A nanobody against a bacterial response regulator

The starting design is a 114-residue nanobody that the modelling cannot place with confidence on its target, a bacterial response regulator or possibly one domain of it. All structures and outcomes here are computed, and no affinity has been measured.

Target: MEKKILIVDDEPEQIDFATTVLEQNGYITISAKNGIEGIQKAKIEKPDLILLDILMPRRGGIAMYQDLRHDEETKDIPVVIVTGATRGGPFEEYMLSQGQDIPAPDGYVEKPMNPDTVLKLISDLLGSFSYLQNRITF

Starting nanobody: QVQLVESGGGLVQVGGSLRLSCVVSGSIFLFYIVGWYRQAPGKRREMVADIDFMGDAEYAGSVKGRFTISRDNAKKTSYLQMNNVKPEDTGVYYCRLESGYDYWGQGTQVTVSS

Folding the sequences together gives this model.
């Protein structure tokens, strides 16, 4: 059961790094260089998880996150936010939570990305869904 | 459903001032860049100004120093203050939310007369 990860980041080196880490660990990857391309690919490719850089120029990652959660086709896709070393602290968390109807992201990863941290988070998020499905069926 | 409605257009004399408003209805607004664009007859639509949710604005060179963009997040509204207008500012002005979707208003006409 191969899982498909969408990587959204405006920096080619970051896309290359994440692609290498994920594909070496059995994931299929798709990439997008901005939030507009990212939304299009999320709808077409239907990834199992999105790794989204919030620090893209002009806050493009935040706008994409809002687009994802307001579209019935994408609103349930797990999203892991990639952020700077400080993560913007309370300010970035405040900005991400200001949507009254927008749920919080499923996880956060700080740059520079630690491969073990990112792989564990993704594995837990994708495994947790499978575990819940088995429990619901009684 | 998201709708953008521009208002405040009209006839203005060269050197005069005009204030445009863009009201966004629906649940989204806060984290989008709000942009103002204009289209003169026979020309392609061009960016005039935009502003992010933190208030950081960018301007086209042709309007910098004359136009001011602002936003009121509580009212889901953006304003374009046009000062010292010139004949080349004539056109239909549109507001936009920068998004993976096409969120545009229908436009408001500004006509600068000498």
């Amino acid at each position: 059961m191969e899982k498909k990860i969408l990587i959204v980041d405006d920096e080619p080196e970051q896309i290359d790094f994440a692609t290498t880490v994920l594909e070496q660990n059995g994931y299929i990857t798709i990439s997008a260089k901005n939030g507009i391309e990212g939304i299009q690919k999320a709808k077409i490719e239907k990834p199992d998880l999105i790794l989204l850089d919030i620090l893209m120029p002009r806050r493009g990652g935040i706008a994409m996150y809002q687009d994802l959660r307001h579209d019935e086709e994408t609103k349930d896709i797990p999203v892991v936010i990639v952020t700077g070393a400080t993560r913007g602290g309370p300010f970035e968390e405040y900005m991400l939570s200001q949507g009254q109807d927008i749920p919080a992201p499923d996880g956060y990863v700080e740059k520079p990305m630690n491969p073990d941290t990112v792989l564990k988070l993704i594995s837990d998020l994708l495994g947790s869904f499978s575990y819940l499905q088995n429990r619901i069926t009684f | 459903q998201v709708q953008l409605v521009e208002s405040g257009g009209g006839l203005v004399q060269v050197g005069g001032s005009l204030r445009l408003s863009c009201v966004v209805s629906g649940s989204i607004f806060l984290f989008y860049i709000v942009g103002w664009y204009r289209q003169a007859p026979g020309k392609r639509r061009e960016m005039v100004a935009d502003i992010d949710f933190m208030g950081d604005a960018e301007y086209a060179g042709s309007v910098k120093g004359r136009f001011t963009i602002s936003r009121d997040n509580a009212k889901k509204t953006s304003y374009l203050q046009m000062n010292n207008v010139k004949p080349e500012d004539t056109g239909v002005y549109y507001c936009r939310l920068e998004s993976g979707y096409d969120y545009w208003g229908q436009g408001t006409q500004v006509t600068v007369s000498s």

Numbering runs sequentially along each chain, not by an antibody scheme. Mutations are always in the binder, and each trial is built on and compared with the best design so far.

Trial 1 combines p.Ser27Leu in CDR1 with p.Gly100Leu in CDR3, neither position having contacts we can assign. Predicted binding is impaired. There is still no reliable pose to explain why, and the starting design stays.

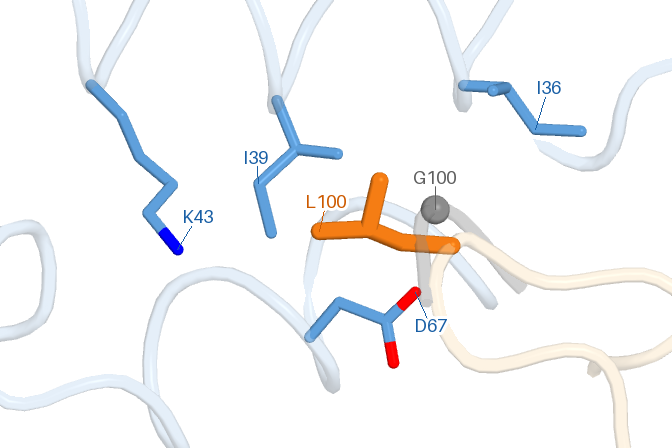
p.Gly100Leu near target Ile36, Ile39, Lys43 and Asp67, with the old side chain gray, the new one orange and target residues blue. The close-ups each come from a single predicted structure, whose polar contacts are dashed; only those that persist from model to model count as bonds in the text.

Trial 2, again from the unplaced start, makes p.Leu30Arg and p.Ile33Leu in CDR1, p.Met54Arg in CDR2 and p.Gly100Ala in CDR3. The predicted consequence is a large gain, and all four are carried forward. A pose emerges: Arg30 forms a salt bridge with target Glu93, while Leu33 and Arg54 rest against Arg59 and Pro57 in a target loop. Ala100 lies against the target's helical Ile39 and hydrogen-bonds through its backbone to target Asp67. Engaging both loop and helices probably settles the binder, though no single mutation can take the credit.

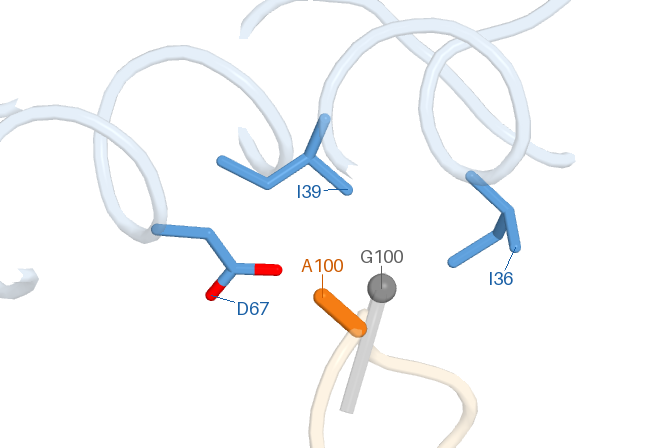
p.Gly100Ala with target Ile36, Ile39 and Asp67.

Trial 3 is p.Leu33Tyr, replacing the leucine that leans on target Arg59. This is expected to make the binder far less potent. The pose becomes uncertain, perhaps because a long aromatic side chain cannot fit where leucine meets the loop.

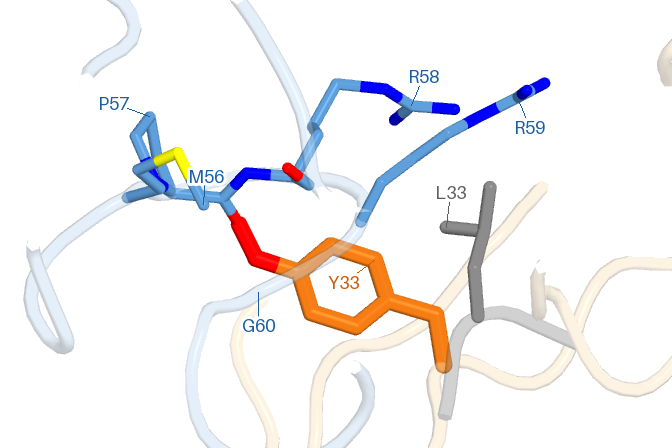
p.Leu33Tyr beside the target stretch from Met56 to Gly60.

Trial 4 changes the arginine lying against target Pro57. Following p.Arg54Tyr, the complex shows greatly impaired predicted binding. Tyrosine only grazes target Leu55, and other contacts go too: Leu33 with target Arg59, Asp52 with the target's Arg58 backbone, and Ala100's hydrogen bond to target Asp67. Arg54 may help seat the whole interface.

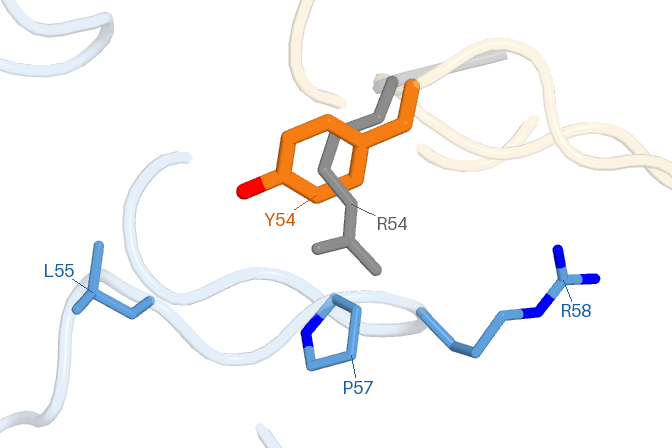
p.Arg54Tyr with target Leu55, Pro57 and Arg58.

Trial 5 makes p.Phe31Leu, p.Asp52Glu, p.Glu98Asp and p.Tyr101His. Phe31 sits against target Ile62, Pro90, Glu93 and Tyr94, and Asp52 touches target Arg58 and hydrogen-bonds to its backbone. Glu98 pairs with target Arg59, and Tyr101 hydrogen-bonds to target Asp71. With these mutations, binding is likely to be much poorer. No dependable pose remains. Even conservative swaps alter reach and shape, but we cannot say which matters here.

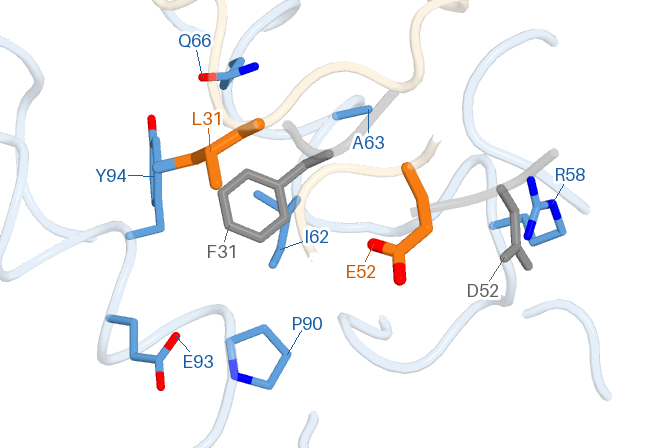
p.Phe31Leu and p.Asp52Glu with target Arg58, Ile62, Ala63, Gln66, Pro90, Glu93 and Tyr94.

Trial 6 is p.Ser99Asp, at a CDR3 serine that just brushes target Ile36 and Asp67. Predicted affinity declines steeply. The binder can no longer be placed with confidence, plausibly because a carboxylate suits neither a hydrophobic neighbour nor another acid.

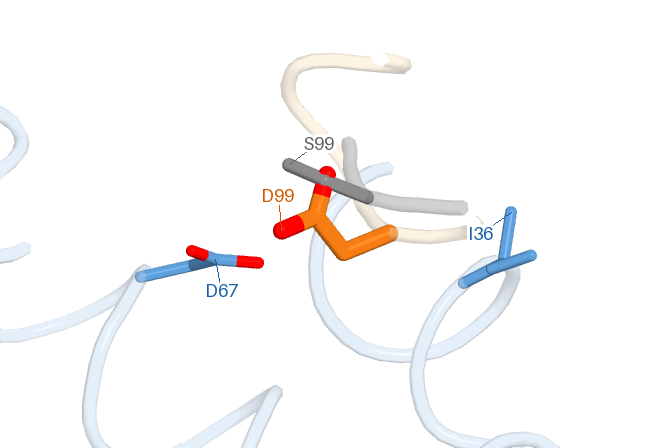
p.Ser99Asp with target Ile36 and Asp67.

Trial 7 returns to the arginine on target Pro57 with p.Arg54Val. Modelled binding is severely impaired. Valine finds no lasting contact, and Leu33's packing and Asp52's hydrogen bond to the target loop disappear again. Valine seems too short, although tyrosine shows that size alone is not enough.

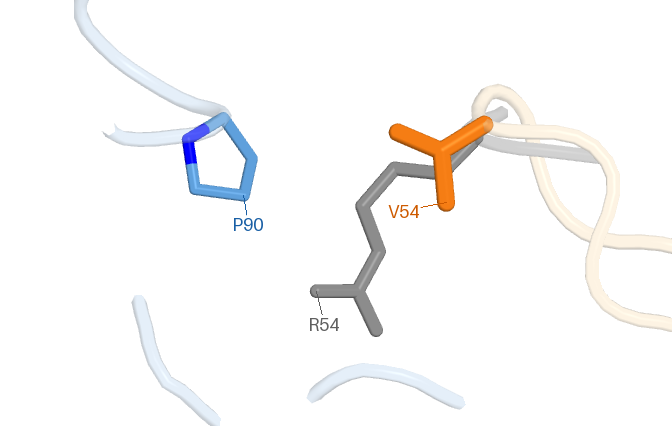
p.Arg54Val with target Pro90, the old binder laid onto the new pose.

Trial 8, p.Arg54Gly, removes that side chain from target Pro57 altogether. The computed effect on complex formation is a large loss. Glycine makes no consistent contact, the hydrogen bonds from Asp52 and Ala100 go, and Phe31 leaves target Pro90. Arginine's combination of length, flexibility and a charged tip appears to matter, so it stays.

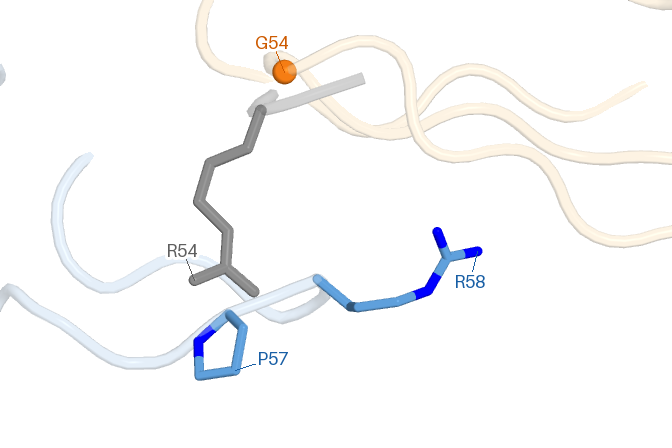
p.Arg54Gly with target Pro57 and Arg58.

Trial 9 is p.Ser99Gly, at the serine skimming target Ile36 and Asp67. The binder is predicted to be about equally potent. Glycine grazes the same residues, while Tyr101 loses its hydrogen bond to target Asp71. The serine hydroxyl apparently adds little, which suggests that aspartate introduced a penalty of its own. Ser99 is retained.

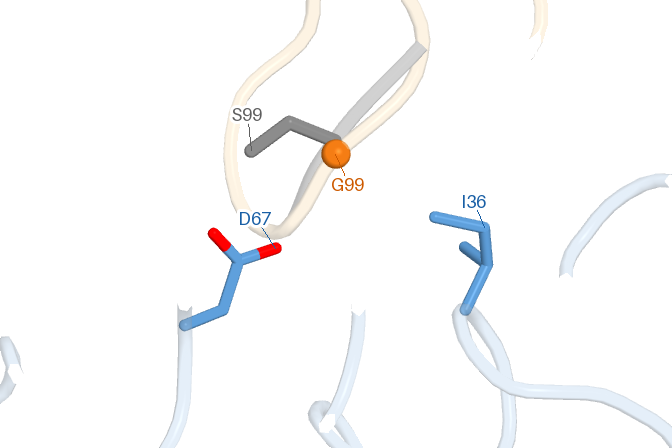
p.Ser99Gly with target Ile36 and Asp67.

Trial 10 alters the CDR1 isoleucine that packs against target Gln66. Following p.Ile28Asn, the complex shows weaker predicted binding. Asparagine makes only glancing contact with target Gln66, Tyr94, Ser97 and Gln98. Binder Tyr32 gains a hydrogen bond to target Gln66, but this seems not to repay the lost nonpolar packing.

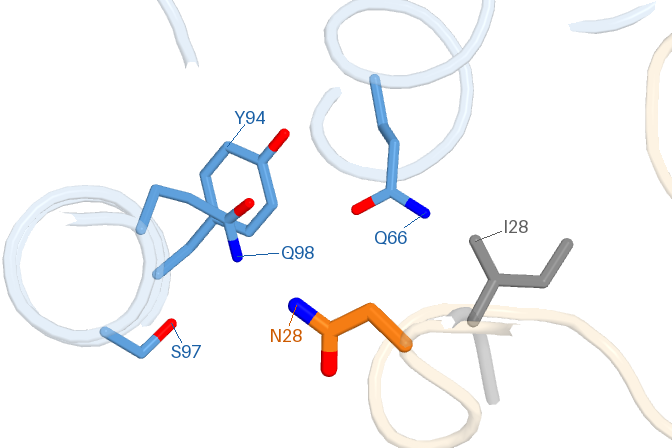
p.Ile28Asn with target Gln66, Tyr94, Ser97 and Gln98.

Trial 11 replaces the tyrosine that hydrogen-bonds to target Asp71. If p.Tyr101Asn is made, binding is likely to be better, and this becomes the best design so far. Yet Asn101 has no persistent target contact, and Phe31 comes away from target Pro90. The contacts do not explain the gain, though the tyrosine's hydrogen bond is evidently dispensable in the model.

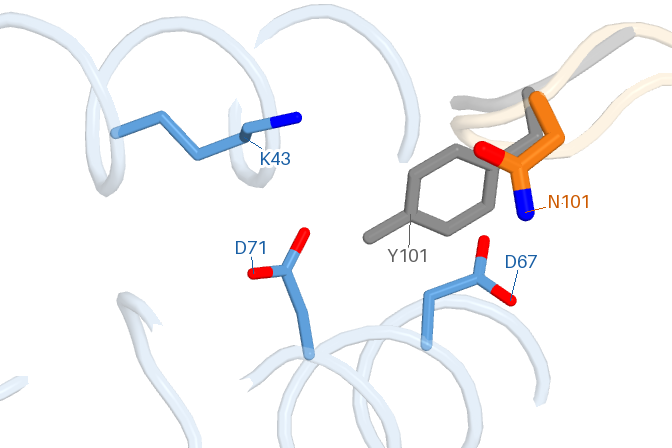
p.Tyr101Asn with target Lys43, Asp67 and Asp71.

Trial 12 is p.Ala100Asp. The alanine now rests on target Ile39 and Asp67, with its backbone hydrogen bond to the latter. Computed affinity falls sharply. Aspartate keeps those contacts and even adds a salt bridge to target Lys43, but it brings negative charge close to target Asp71. That repulsion, along with the cost of stripping water from a charge beside isoleucine, probably outweighs the new ion pair.

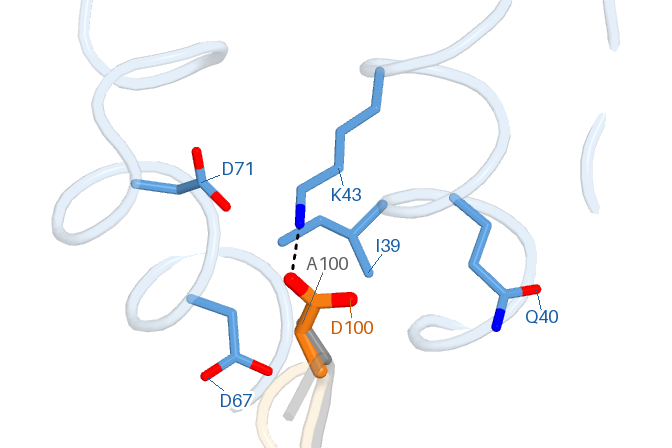
p.Ala100Asp with target Ile39, Gln40, Lys43, Asp67 and Asp71.

Trial 13 combines p.Ile28Pro, p.Arg54Met, p.Glu98Asp and p.Ala100Leu. Beforehand, Ile28 touches target Gln66, Arg54 hydrogen-bonds in this design to the target's Leu55 backbone, Glu98 pairs with target Arg59, and Ala100 sits on target Ile39 and Asp67. Predicted binding is greatly impaired. Pro28 and Asp98 keep their partners, but Met54 loses touch, and Leu100 lies against target Ile39, Gln40 and Lys43 without the backbone bond to Asp67. Binder Arg96 comes close to the like-charged target Arg59, Leu33 leaves that residue, and Tyr32 loses a hydrogen bond to the target's Ala63 backbone. Losing Arg54 fits the earlier trials, but the blame cannot be apportioned.

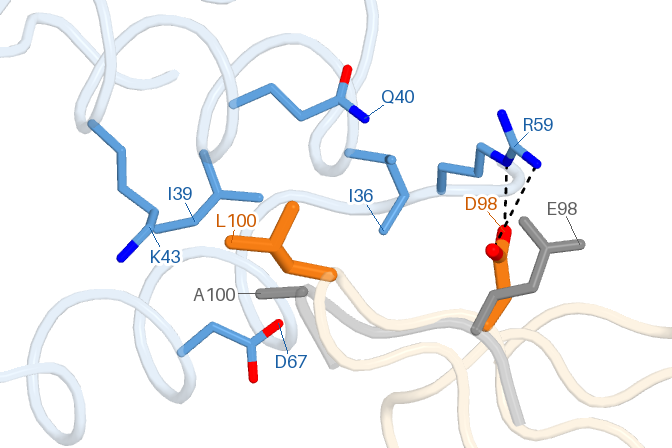
p.Ala100Leu and p.Glu98Asp with target Ile36, Ile39, Gln40, Lys43, Arg59 and Asp67.

Trial 14 pairs p.Phe31Trp with p.Phe53Tyr. Phe31 lies on target Ile62 and Tyr94, while Phe53 in CDR2 only skims target Met56, Pro57 and Arg58. The modelled result is a gain, and both are carried forward. Trp31 spreads across target Ile62, Ala63, Pro90, Glu93 and Tyr94, and Tyr53 hydrogen-bonds to the target's Met56 backbone. The broader ring may cover the helical patch better and the added hydroxyl may secure the loop, but their contributions are not separated.

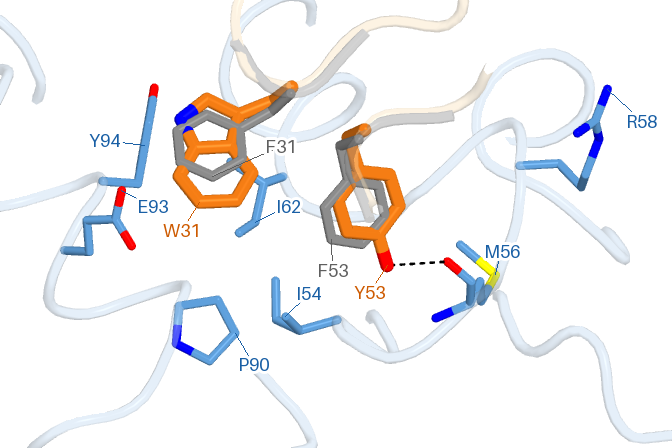
p.Phe31Trp and p.Phe53Tyr with target Ile54, Met56, Arg58, Ile62, Pro90, Glu93 and Tyr94.

Trial 15 is p.Asp56Glu, at a CDR2 residue whose backbone hydrogen-bonds to target Arg58. The binder is expected to be about as potent as before. Glutamate keeps the bond, presumably because a main-chain contact depends little on side-chain length. Asp56 stays.

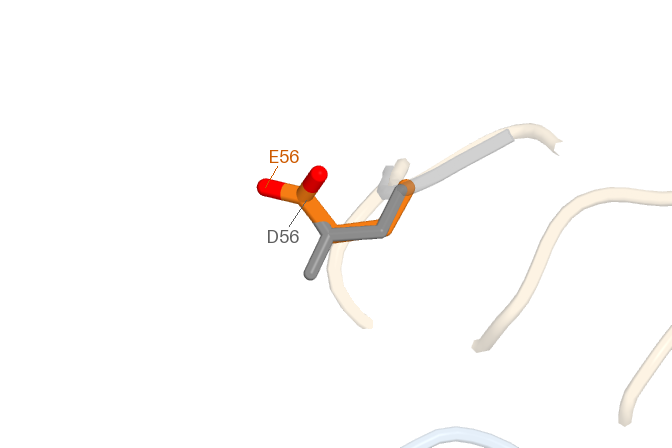
p.Asp56Glu, with no target residue close enough to be drawn.

Trial 16 makes p.Asp50Arg and p.Tyr53Arg in CDR2, where Asp50 forms a salt bridge with target Arg58 and Tyr53 bonds to the target's Met56 backbone. Following these mutations, predicted binding is far weaker. The pose is no longer trustworthy. Swapping an acid and an aromatic for two positive charges, facing a loop that carries Arg58 and Arg59, probably causes repulsion, though neither change is tested alone.

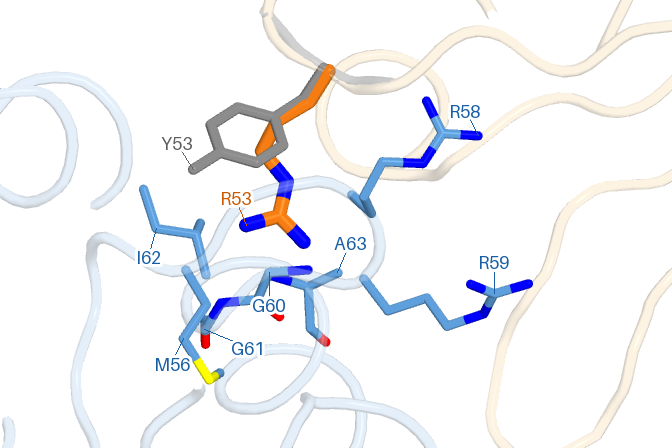
p.Tyr53Arg beside the target stretch from Met56 to Ala63, the variant laid onto the earlier design's pose.

The best design overall is that of trial 14, carrying p.Leu30Arg, p.Phe31Trp, p.Ile33Leu, p.Phe53Tyr, p.Met54Arg, p.Gly100Ala and p.Tyr101Asn. Its interface is confidently modelled, and it is predicted to bind far better than the start.

Final nanobody: QVQLVESGGGLVQVGGSLRLSCVVSGSIFRWYLVGWYRQAPGKRREMVADIDYRGDAEYAGSVKGRFTISRDNAKKTSYLQMNNVKPEDTGVYYCRLESANDYWGQGTQVTVSS

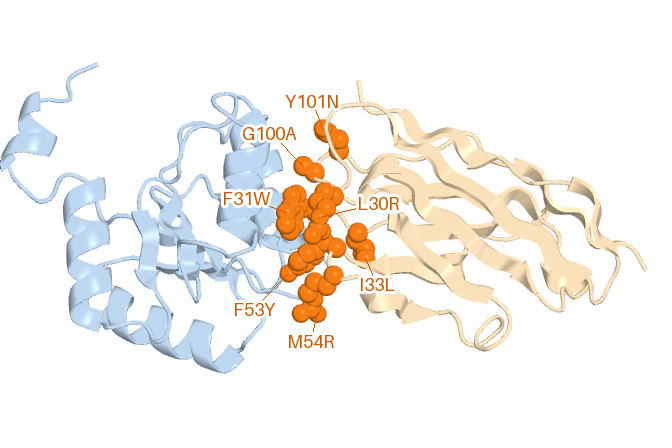
The whole final complex, with the target pale blue, the binder pale orange and side chains that differ from the start as orange spheres.

The predictions favor a binder that holds the target's basic loop and the neighbouring helices together. At the loop, they favor acids: binder Asp50, Asp52 and Glu58 around target Arg58, and Glu98 against target Arg59. Leucine suits binder position 33, tyrosine at 53 reaches the loop backbone, and arginine at 54, against target Pro57, outperforms every replacement tried.

On the helices, the favored arrangement has a broad aromatic at binder position 31 over target Ile62, Pro90 and Tyr94, and Arg30 paired with target Glu93. Nonpolar Ile28 meets target Gln66, Tyr32 hydrogen-bonds to target Ala63 and Asp67, and a small, uncharged residue at 100 fits against target Ile39 while bonding to Asp67 through its backbone. Binder position 99 tolerates serine or glycine, 56 takes either acid, and 101 does better with asparagine than tyrosine. The models argue against aspartate at 99 or 100, tyrosine at 33, losing Arg54, and putting arginines at 50 and 53 together opposite the basic loop.